The target is a lipoyl-binding domain-containing protein from Dehalobacter.

Target sequence: MLEIKLNKNLCGIFKVGRVFVKEGDSVHCGEGLFTIEANKINTAIYANFEGEIISMNLAGGNVVKPDSIILTVDGQVVKESKTIIAN

Starting antibody Fv, numbered sequentially along each chain: VH: EVQLVESGGGVVQPGGSLRLSCAASGFTFSKIAMHWVRQAPGKGLEWVSVILWNGEYKYYADSVKGRFSISRDDSKNSLYLQMNSLRTEDTALYYCAKVRGDDETRPGSVAIDIDVWGQGTTVTVSS VL: QSVLTQPPSASGTPGQRVTISCSGSSSKFAKKRVNWYQQLPGTAPKLLIYSNDERPSGVPDRFSGSKSGTSASLAISGLQSEDEADYYCAADMIKSPGVFGGGTKLTVL

Backbone model:
Amino acid sequence: MLEIKLNKNLCGIFKVGRVFVKEGDSVHCGEGLFTIEANKINTAIYANFEGEIISMNLAGGNVVKPDSIILTVDGQVVKESKTIIAN
Amino acid sequence: EVQLVESGGGVVQPGGSLRLSCAASGFTFSKIAMHWVRQAPGKGLEWVSVILWNGEYKYYADSVKGRFSISRDDSKNSLYLQMNSLRTEDTALYYCAKVRGDDETRPGSVAIDIDVWGQGTTVTVSS
Amino acid sequence: QSVLTQPPSASGTPGQRVTISCSGSSSKFAKKRVNWYQQLPGTAPKLLIYSNDERPSGVPDRFSGSKSGTSASLAISGLQSEDEADYYCAADMIKSPGVFGGGTKLTVL
Repeated sequence: MLEIKLNKNLCGIFKVGRVFVKEGDSVHCGEGLFTIEANKINTAIYANFEGEIISMNLAGGNVVKPDSIILTVDGQVVKESKTIIAN
Repeated sequence: EVQLVESGGGVVQPGGSLRLSCAASGFTFSKIAMHWVRQAPGKGLEWVSVILWNGEYKYYADSVKGRFSISRDDSKNSLYLQMNSLRTEDTALYYCAKVRGDDETRPGSVAIDIDVWGQGTTVTVSS
Repeated sequence: QSVLTQPPSASGTPGQRVTISCSGSSSKFAKKRVNWYQQLPGTAPKLLIYSNDERPSGVPDRFSGSKSGTSASLAISGLQSEDEADYYCAADMIKSPGVFGGGTKLTVL
């Protein structure tokens, strides 16, 4: 079971824009998960893992912080990421 | 307006090789995952392979893994399928298919959520 | 084992409602998104339904999709002779991004 977090080295607090995934979805490495918005800039966040989404703490308009658990996943890490960290 | 045109099909002996091409137009090819799907004569649809928008991640059906290689050339708006060690059970109509959506709203999706299919190119593997 | 099970055939009379089922052998299928494709004789497949129940532009509202538990359904109301085709469900499963059902041949009597 992986816990997926925003990297604590990202400064600030981010608003979730679009969410492309839901509980139960199969996710493959390199797929878009959601966007975050800061200062009118939207940035897509991509999976560095593959697996099934078990639970989500994401909804459009919600605020997320560095080191927040945003997803739990039944799967494995495929690639190191500077944006999200799987444990 | 979106068009996918497959080519490169033909007749080949078992153990032979063939390279399929798909020319894409009418959308931003470099932002969209692309699939190959095949259909043996009188049979149903069988997923073959997908390549992500950035070309680094590729997935294959177990039946073709190790024998087929998917690739893309974004400068030519082209998708390819290299087929090696062909078997009679690879005989099929091969479709090129694009994932639904545009480059700004569905980044990186590989879901079998296909909105446009080509007409297919026929591969026949027989001795 | 990424198999989606559909009945091999279905039939109905003009004007009636027909339902085609699609079931996965895994309990995980209950939360997967299902698409439906129509393949008219001699043509490439066409997307009818995505994300369980969404209709693309240009698909008549007499086509509808639903999903309950480990079973998905395509319903066709007001059946017409031009609906005679093969119908496939499809899903993205963890071991395979593309899994198709075996297809259902619909005959309009």

Every structure described here, and every gain, loss or neutral effect, is a computational estimate rather than a measurement.

## Light-chain I94V

The first mutant carries light-chain I94V, in CDR-L3, and the modelled interface improves. Valine keeps the backbone hydrogen bond to target S26 and the contacts with S26 and G51, while adding contact with E52. The smaller side chain may fit more closely, although light-chain K28 loses its salt bridge to target E52. This mutant becomes the parent sequence.

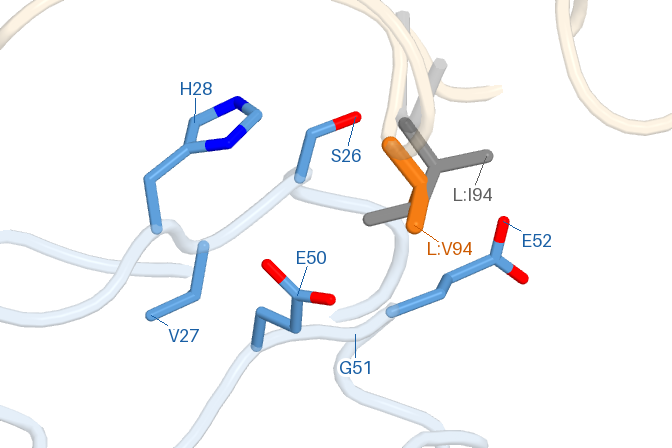
Light-chain I94V near target S26, G51 and E52, with the old side chain gray, the new one orange and target residues blue. Only one of the repeated predictions is pictured each time, with dashes for its possible hydrogen bonds; the description keeps to bonds found in a majority of the models.

## Heavy-chain I112P

Heavy-chain I112P, in CDR-H3, is predicted to be neutral. Neither residue contacts the target consistently. Hydrogen bonds appear from heavy-chain W53 to target G30 and from light-chain V94 to target H28, but bring no clear benefit, and the parent sequence stays.

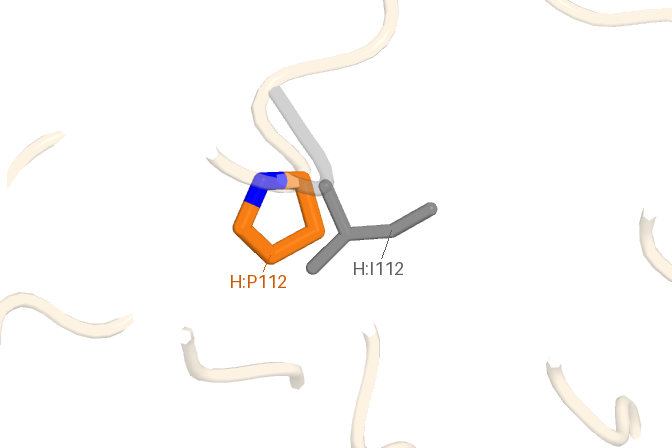
Heavy-chain I112P, with no target residue close enough to be drawn.

## Light-chain D92F

Light-chain D92F, in CDR-L3, is predicted to impair binding severely and is discarded. The aspartate hydrogen-bonds to target H28 and, through its backbone, to S26, despite lying near the like-charged E31. The mutant yields no reliable pose, so its contacts cannot be read. A bulky nonpolar ring plausibly suits this polar site poorly.

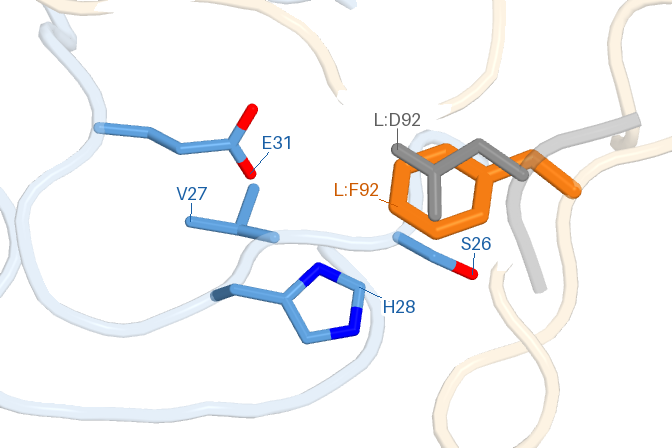
Light-chain D92F near target S26, H28 and E31.

## Heavy-chain R106Y

With heavy-chain R106Y, in CDR-H3, the modelled interface deteriorates. Arginine rests against target F20 and forms a salt bridge with E31, whereas tyrosine makes no lasting contact. The backbone hydrogen bond to target G32 also shifts from heavy-chain P107 to G108. Arginine, which is retained, seems to serve both the aromatic and the acidic neighbor.

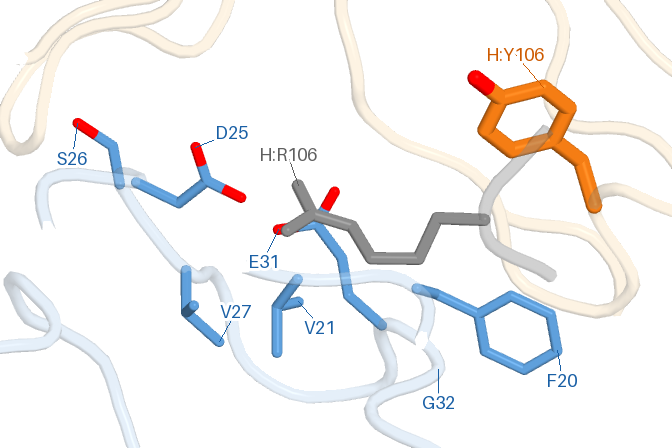
Heavy-chain R106Y near target F20, E31 and G32.

## Light-chain D92Y

Light-chain D92Y is expected to reduce affinity and is not kept. Tyrosine lies against target S26, H28 and E31 and hydrogen-bonds to each, which may explain why it fares better than phenylalanine. Elsewhere, some bonds form, but heavy-chain Y59 loses its hydrogen bond to target C29 and light-chain K28 exchanges target D74 for E52. Accommodating the ring may cost more than its contacts return.

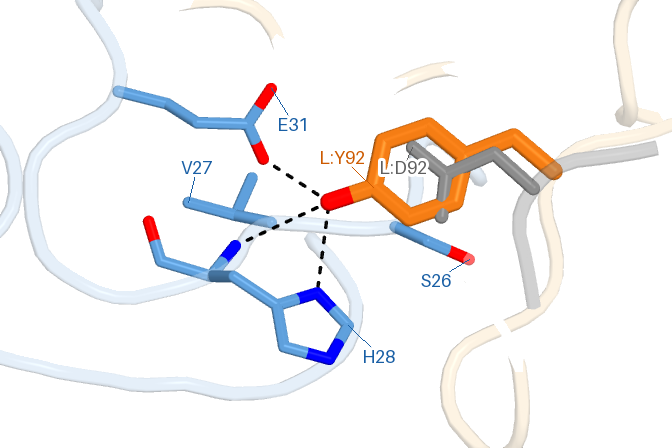
Light-chain D92Y near target S26, H28 and E31.

## Light-chain P97R

The replacement light-chain P97R, in CDR-L3, is predicted to be deleterious. Proline sits against target H28, which arginine only grazes, and light-chain D92 loses its hydrogen bond to that histidine. New polar contacts with target K79 and E52 do not compensate. Proline stays, and probably helps shape the loop around H28.

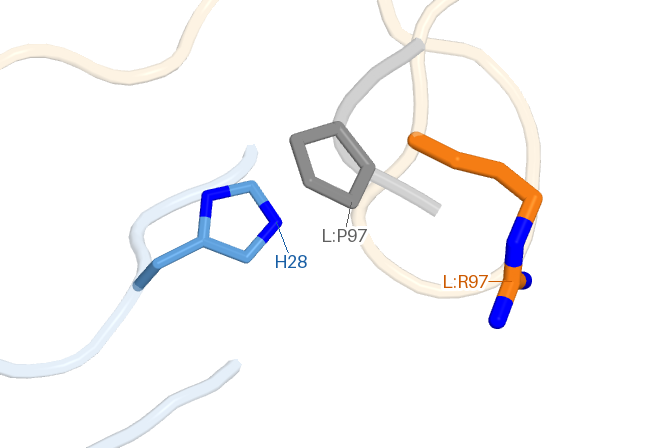
Light-chain P97R beside target H28.

## Heavy-chain V110S

Heavy-chain V110S, in CDR-H3, is inferior by the score and is dropped. Valine covers target H28 and E31 and makes a backbone hydrogen bond to E31; serine merely brushes E31. Heavy-chain R106 also loses target F20 and E31, and heavy-chain Y59 its bond to target C29. Although heavy-chain L52 and W53 gain contacts, nonpolar bulk at position 110 appears to hold this region together.

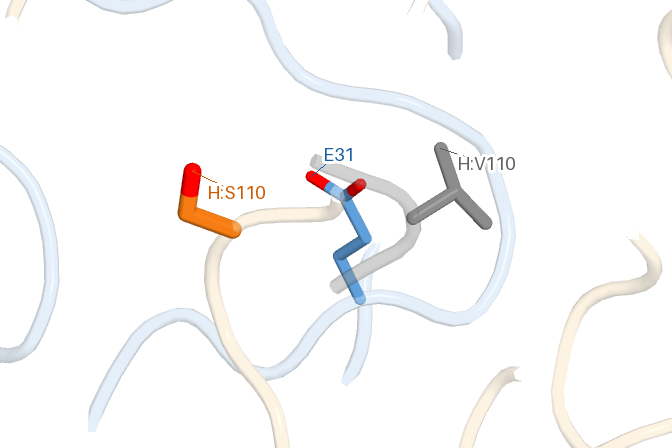
Heavy-chain V110S near target E31, with the old binder laid onto the new pose.

## Heavy-chain D103G

Heavy-chain D103G, in CDR-H3, is predicted to improve binding. Aspartate makes only marginal contact with target R18, and glycine has no stable contact, but heavy-chain T105 gains a backbone hydrogen bond to R18. Glycine's flexibility may let the loop settle against the target. This mutant becomes the parent sequence.

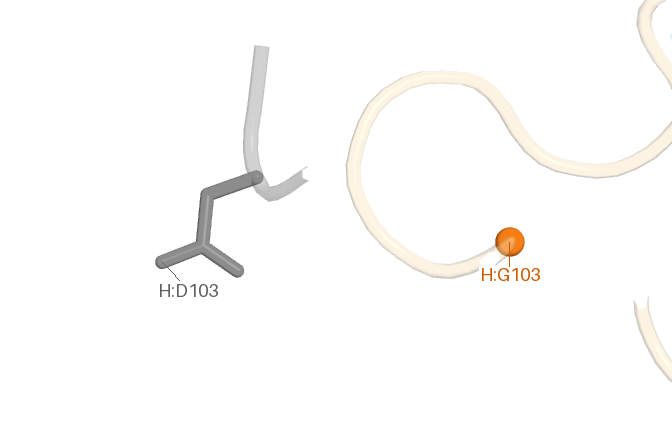
Heavy-chain D103G, with the old binder laid onto the new pose and no target residue close enough to be drawn.

## Heavy-chain L52F

The modelled interface deteriorates with heavy-chain L52F, in CDR-H2. Both side chains lie against target G30, so the contacts do not explain the difference. The ring may be too large for a close approach to the glycine, and leucine is retained.

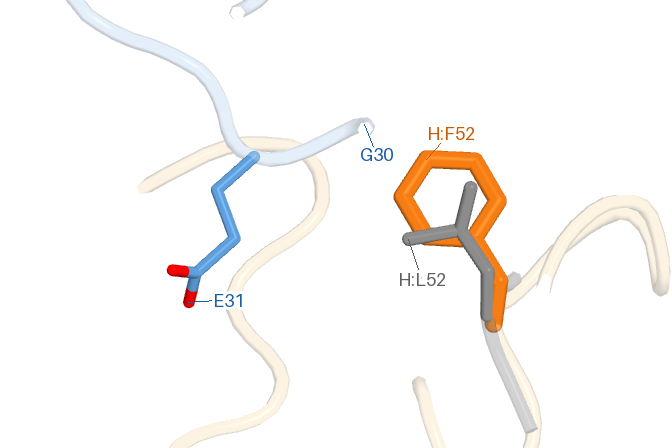
Heavy-chain L52F near target G30 and E31.

## Heavy-chain W53Y, Y59H and V110I

Together, heavy-chain W53Y and Y59H in CDR-H2 and V110I in CDR-H3 are expected to reduce affinity, and the set is discarded. Position 53 remains marginal to the interface, and isoleucine reproduces valine's contacts. Histidine at 59, however, loses tyrosine's close contact with target H28 and its hydrogen bond to the C29 backbone. Y59H is thus a plausible cause, though it is not isolated.

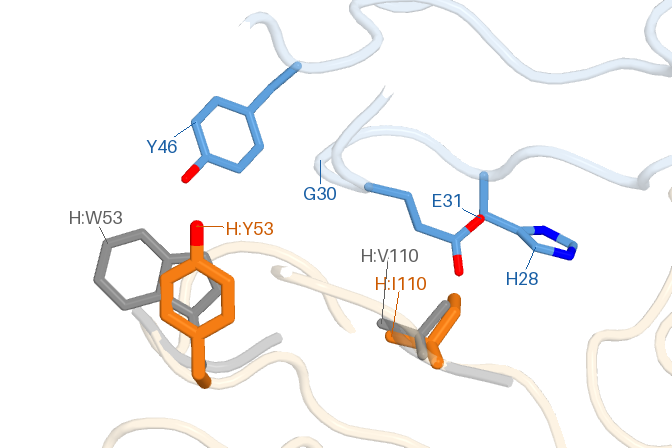
Heavy-chain V110I and W53Y near target H28, G30, E31 and Y46.

## Heavy-chain R106P

Heavy-chain R106P is predicted to be strongly deleterious and is not adopted. In this parent sequence arginine only skims target F20, while proline contacts F20, T35 and A44. Yet heavy-chain E104 and T105 lose their backbone hydrogen bonds to target R18, and heavy-chain P107 leaves target F20. Proline's constrained backbone probably redirects the loop.

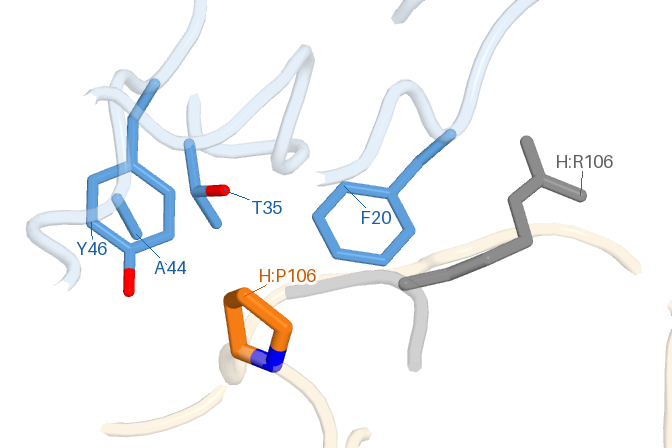
Heavy-chain R106P near target F20, T35 and A44, with the old binder laid onto the new pose.

## Heavy-chain V110I

Alone, heavy-chain V110I leaves predicted binding essentially unchanged, and the parent sequence stands. Isoleucine preserves the contacts with target H28 and E31, including the backbone hydrogen bond. Either branched nonpolar residue seems adequate, which points to W53Y, Y59H or both as the liability in the earlier combination.

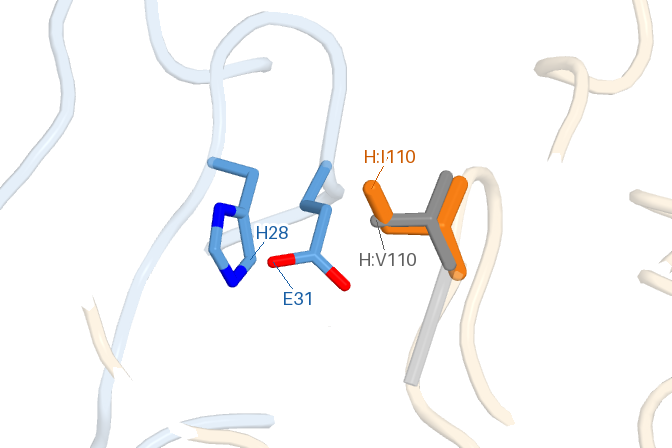
Heavy-chain V110I beside target H28 and E31.

## Light-chain M93A

Light-chain M93A, in CDR-L3, is expected to reduce affinity sharply and is rejected. The residue's backbone hydrogen bond to target H28 survives, but light-chain D92 loses its bonds to target S26 and H28, and heavy-chain T105 its bond to target R18. The larger side chain probably supports the loop conformation that positions D92.

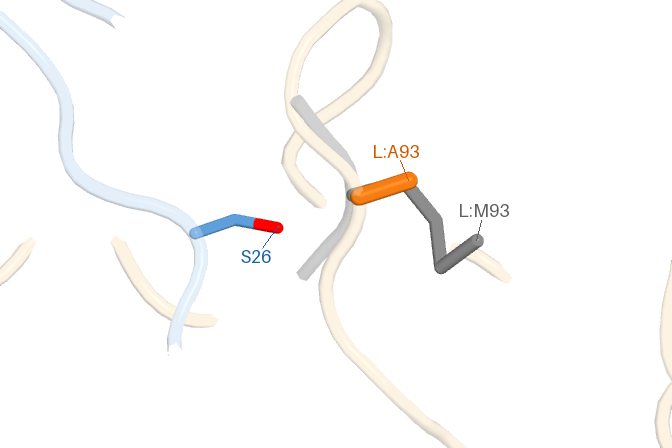
Light-chain M93A near target S26.

## Light-chain D92E

The effect of light-chain D92E is predicted to be neutral, so aspartate remains. Glutamate keeps the hydrogen bond to target H28 and still lies near E31, but rests against S26 and H28 instead of forming the backbone bond to S26. Heavy-chain R106 gains contacts with target E31 and G32, while light-chain V94 loses its close fit to target S26. Either acid appears to suit this site better than an aromatic ring.

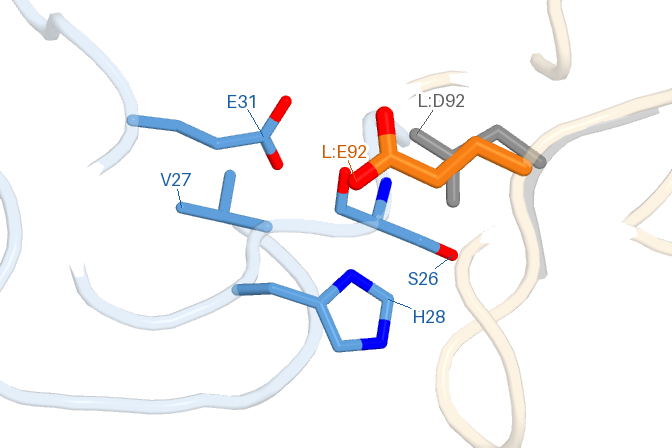
Light-chain D92E near target S26, H28 and E31.

## Heavy-chain L52I and V110I with light-chain M93L

The mutant combining heavy-chain L52I and V110I with light-chain M93L is superior by the score and becomes the parent sequence. The contacts are unchanged and do not explain the gain: heavy-chain I52 meets target G30, heavy-chain I110 covers target H28 and E31, and light-chain L93 keeps the backbone bond to target H28. Subtle improvements in fit are possible. V110I is neutral alone, but no single replacement can be credited.

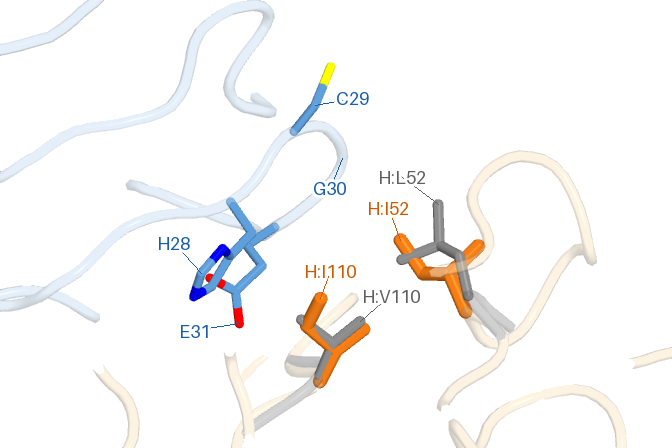
Heavy-chain V110I and L52I near target H28, C29, G30 and E31.

## Heavy-chain W53Y, R106P and D113G

With heavy-chain W53Y, R106P and D113G, the modelled interface deteriorates markedly, and the parent sequence is kept. Tyrosine at 53 gains contact with target G30 and Y46, while position 113, in CDR-H3, has no persistent contact before or after. Proline again reaches target F20, T35 and A44, giving up arginine's salt bridge to E31 and hydrogen bond to G32. The backbone bonds to target R18 vanish, as with R106P alone, suggesting that proline accounts for much of the loss.

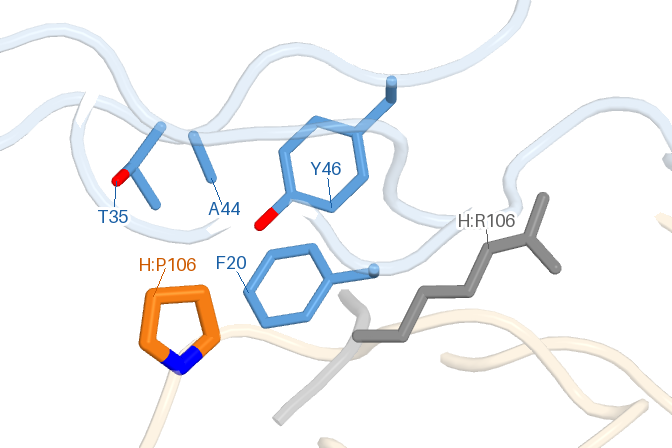
Heavy-chain R106P near target F20, T35 and A44, with the old binder laid onto the new pose.

## The resulting design and the target's preferences

The best design carries heavy-chain L52I, D103G and V110I with light-chain M93L and I94V. Its interface is modelled with confidence, and it is predicted to bind far better than the starting antibody.

Final sequence: VH: EVQLVESGGGVVQPGGSLRLSCAASGFTFSKIAMHWVRQAPGKGLEWVSVIIWNGEYKYYADSVKGRFSISRDDSKNSLYLQMNSLRTEDTALYYCAKVRGDGETRPGSIAIDIDVWGQGTTVTVSS VL: QSVLTQPPSASGTPGQRVTISCSGSSSKFAKKRVNWYQQLPGTAPKLLIYSNDERPSGVPDRFSGSKSGTSASLAISGLQSEDEADYYCAADLVKSPGVFGGGTKLTVL

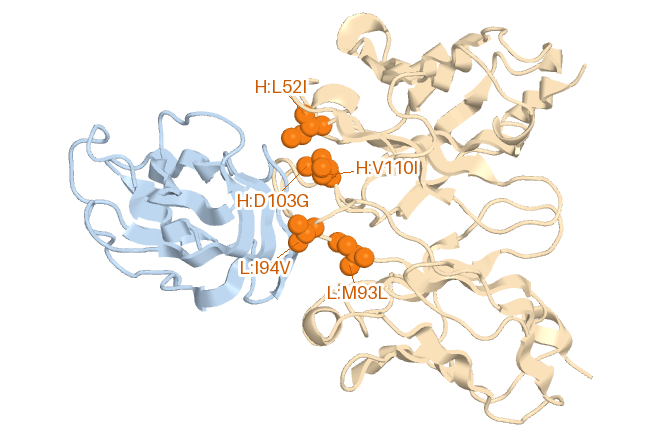
The final complex, with the target pale blue, the binder pale orange and side chains that differ from the start shown as orange spheres.

The predictions favor a binder that surrounds target S26 to G32. Around target H28, they favor an acid at light-chain 92, proline at light-chain 97, tyrosine at heavy-chain 59, and valine or isoleucine at heavy-chain 110. Light-chain 93 appears to need a sizeable nonpolar residue, light-chain 94 does better with valine than isoleucine, and an aliphatic residue at heavy-chain 52 suits target G30.

In CDR-H3, the models favor arginine at 106, between target F20 and E31, and glycine at 103, with the backbone of 104 and 105 reaching target R18. Several untested residues also contribute: heavy-chain P107 meets target F20 and Y46, heavy-chain E56 and Y57 engage target K79, and light-chain K28, K31, K32 and R33 pair with target D74, E23, E52 and D25, respectively.

The predictions disfavor aromatic rings at light-chain 92 and heavy-chain 52, tyrosine or proline at heavy-chain 106, arginine at light-chain 97, and small residues at light-chain 93 or heavy-chain 110. Above all, they disfavor new local contacts gained at the expense of hydrogen bonds made by neighboring residues.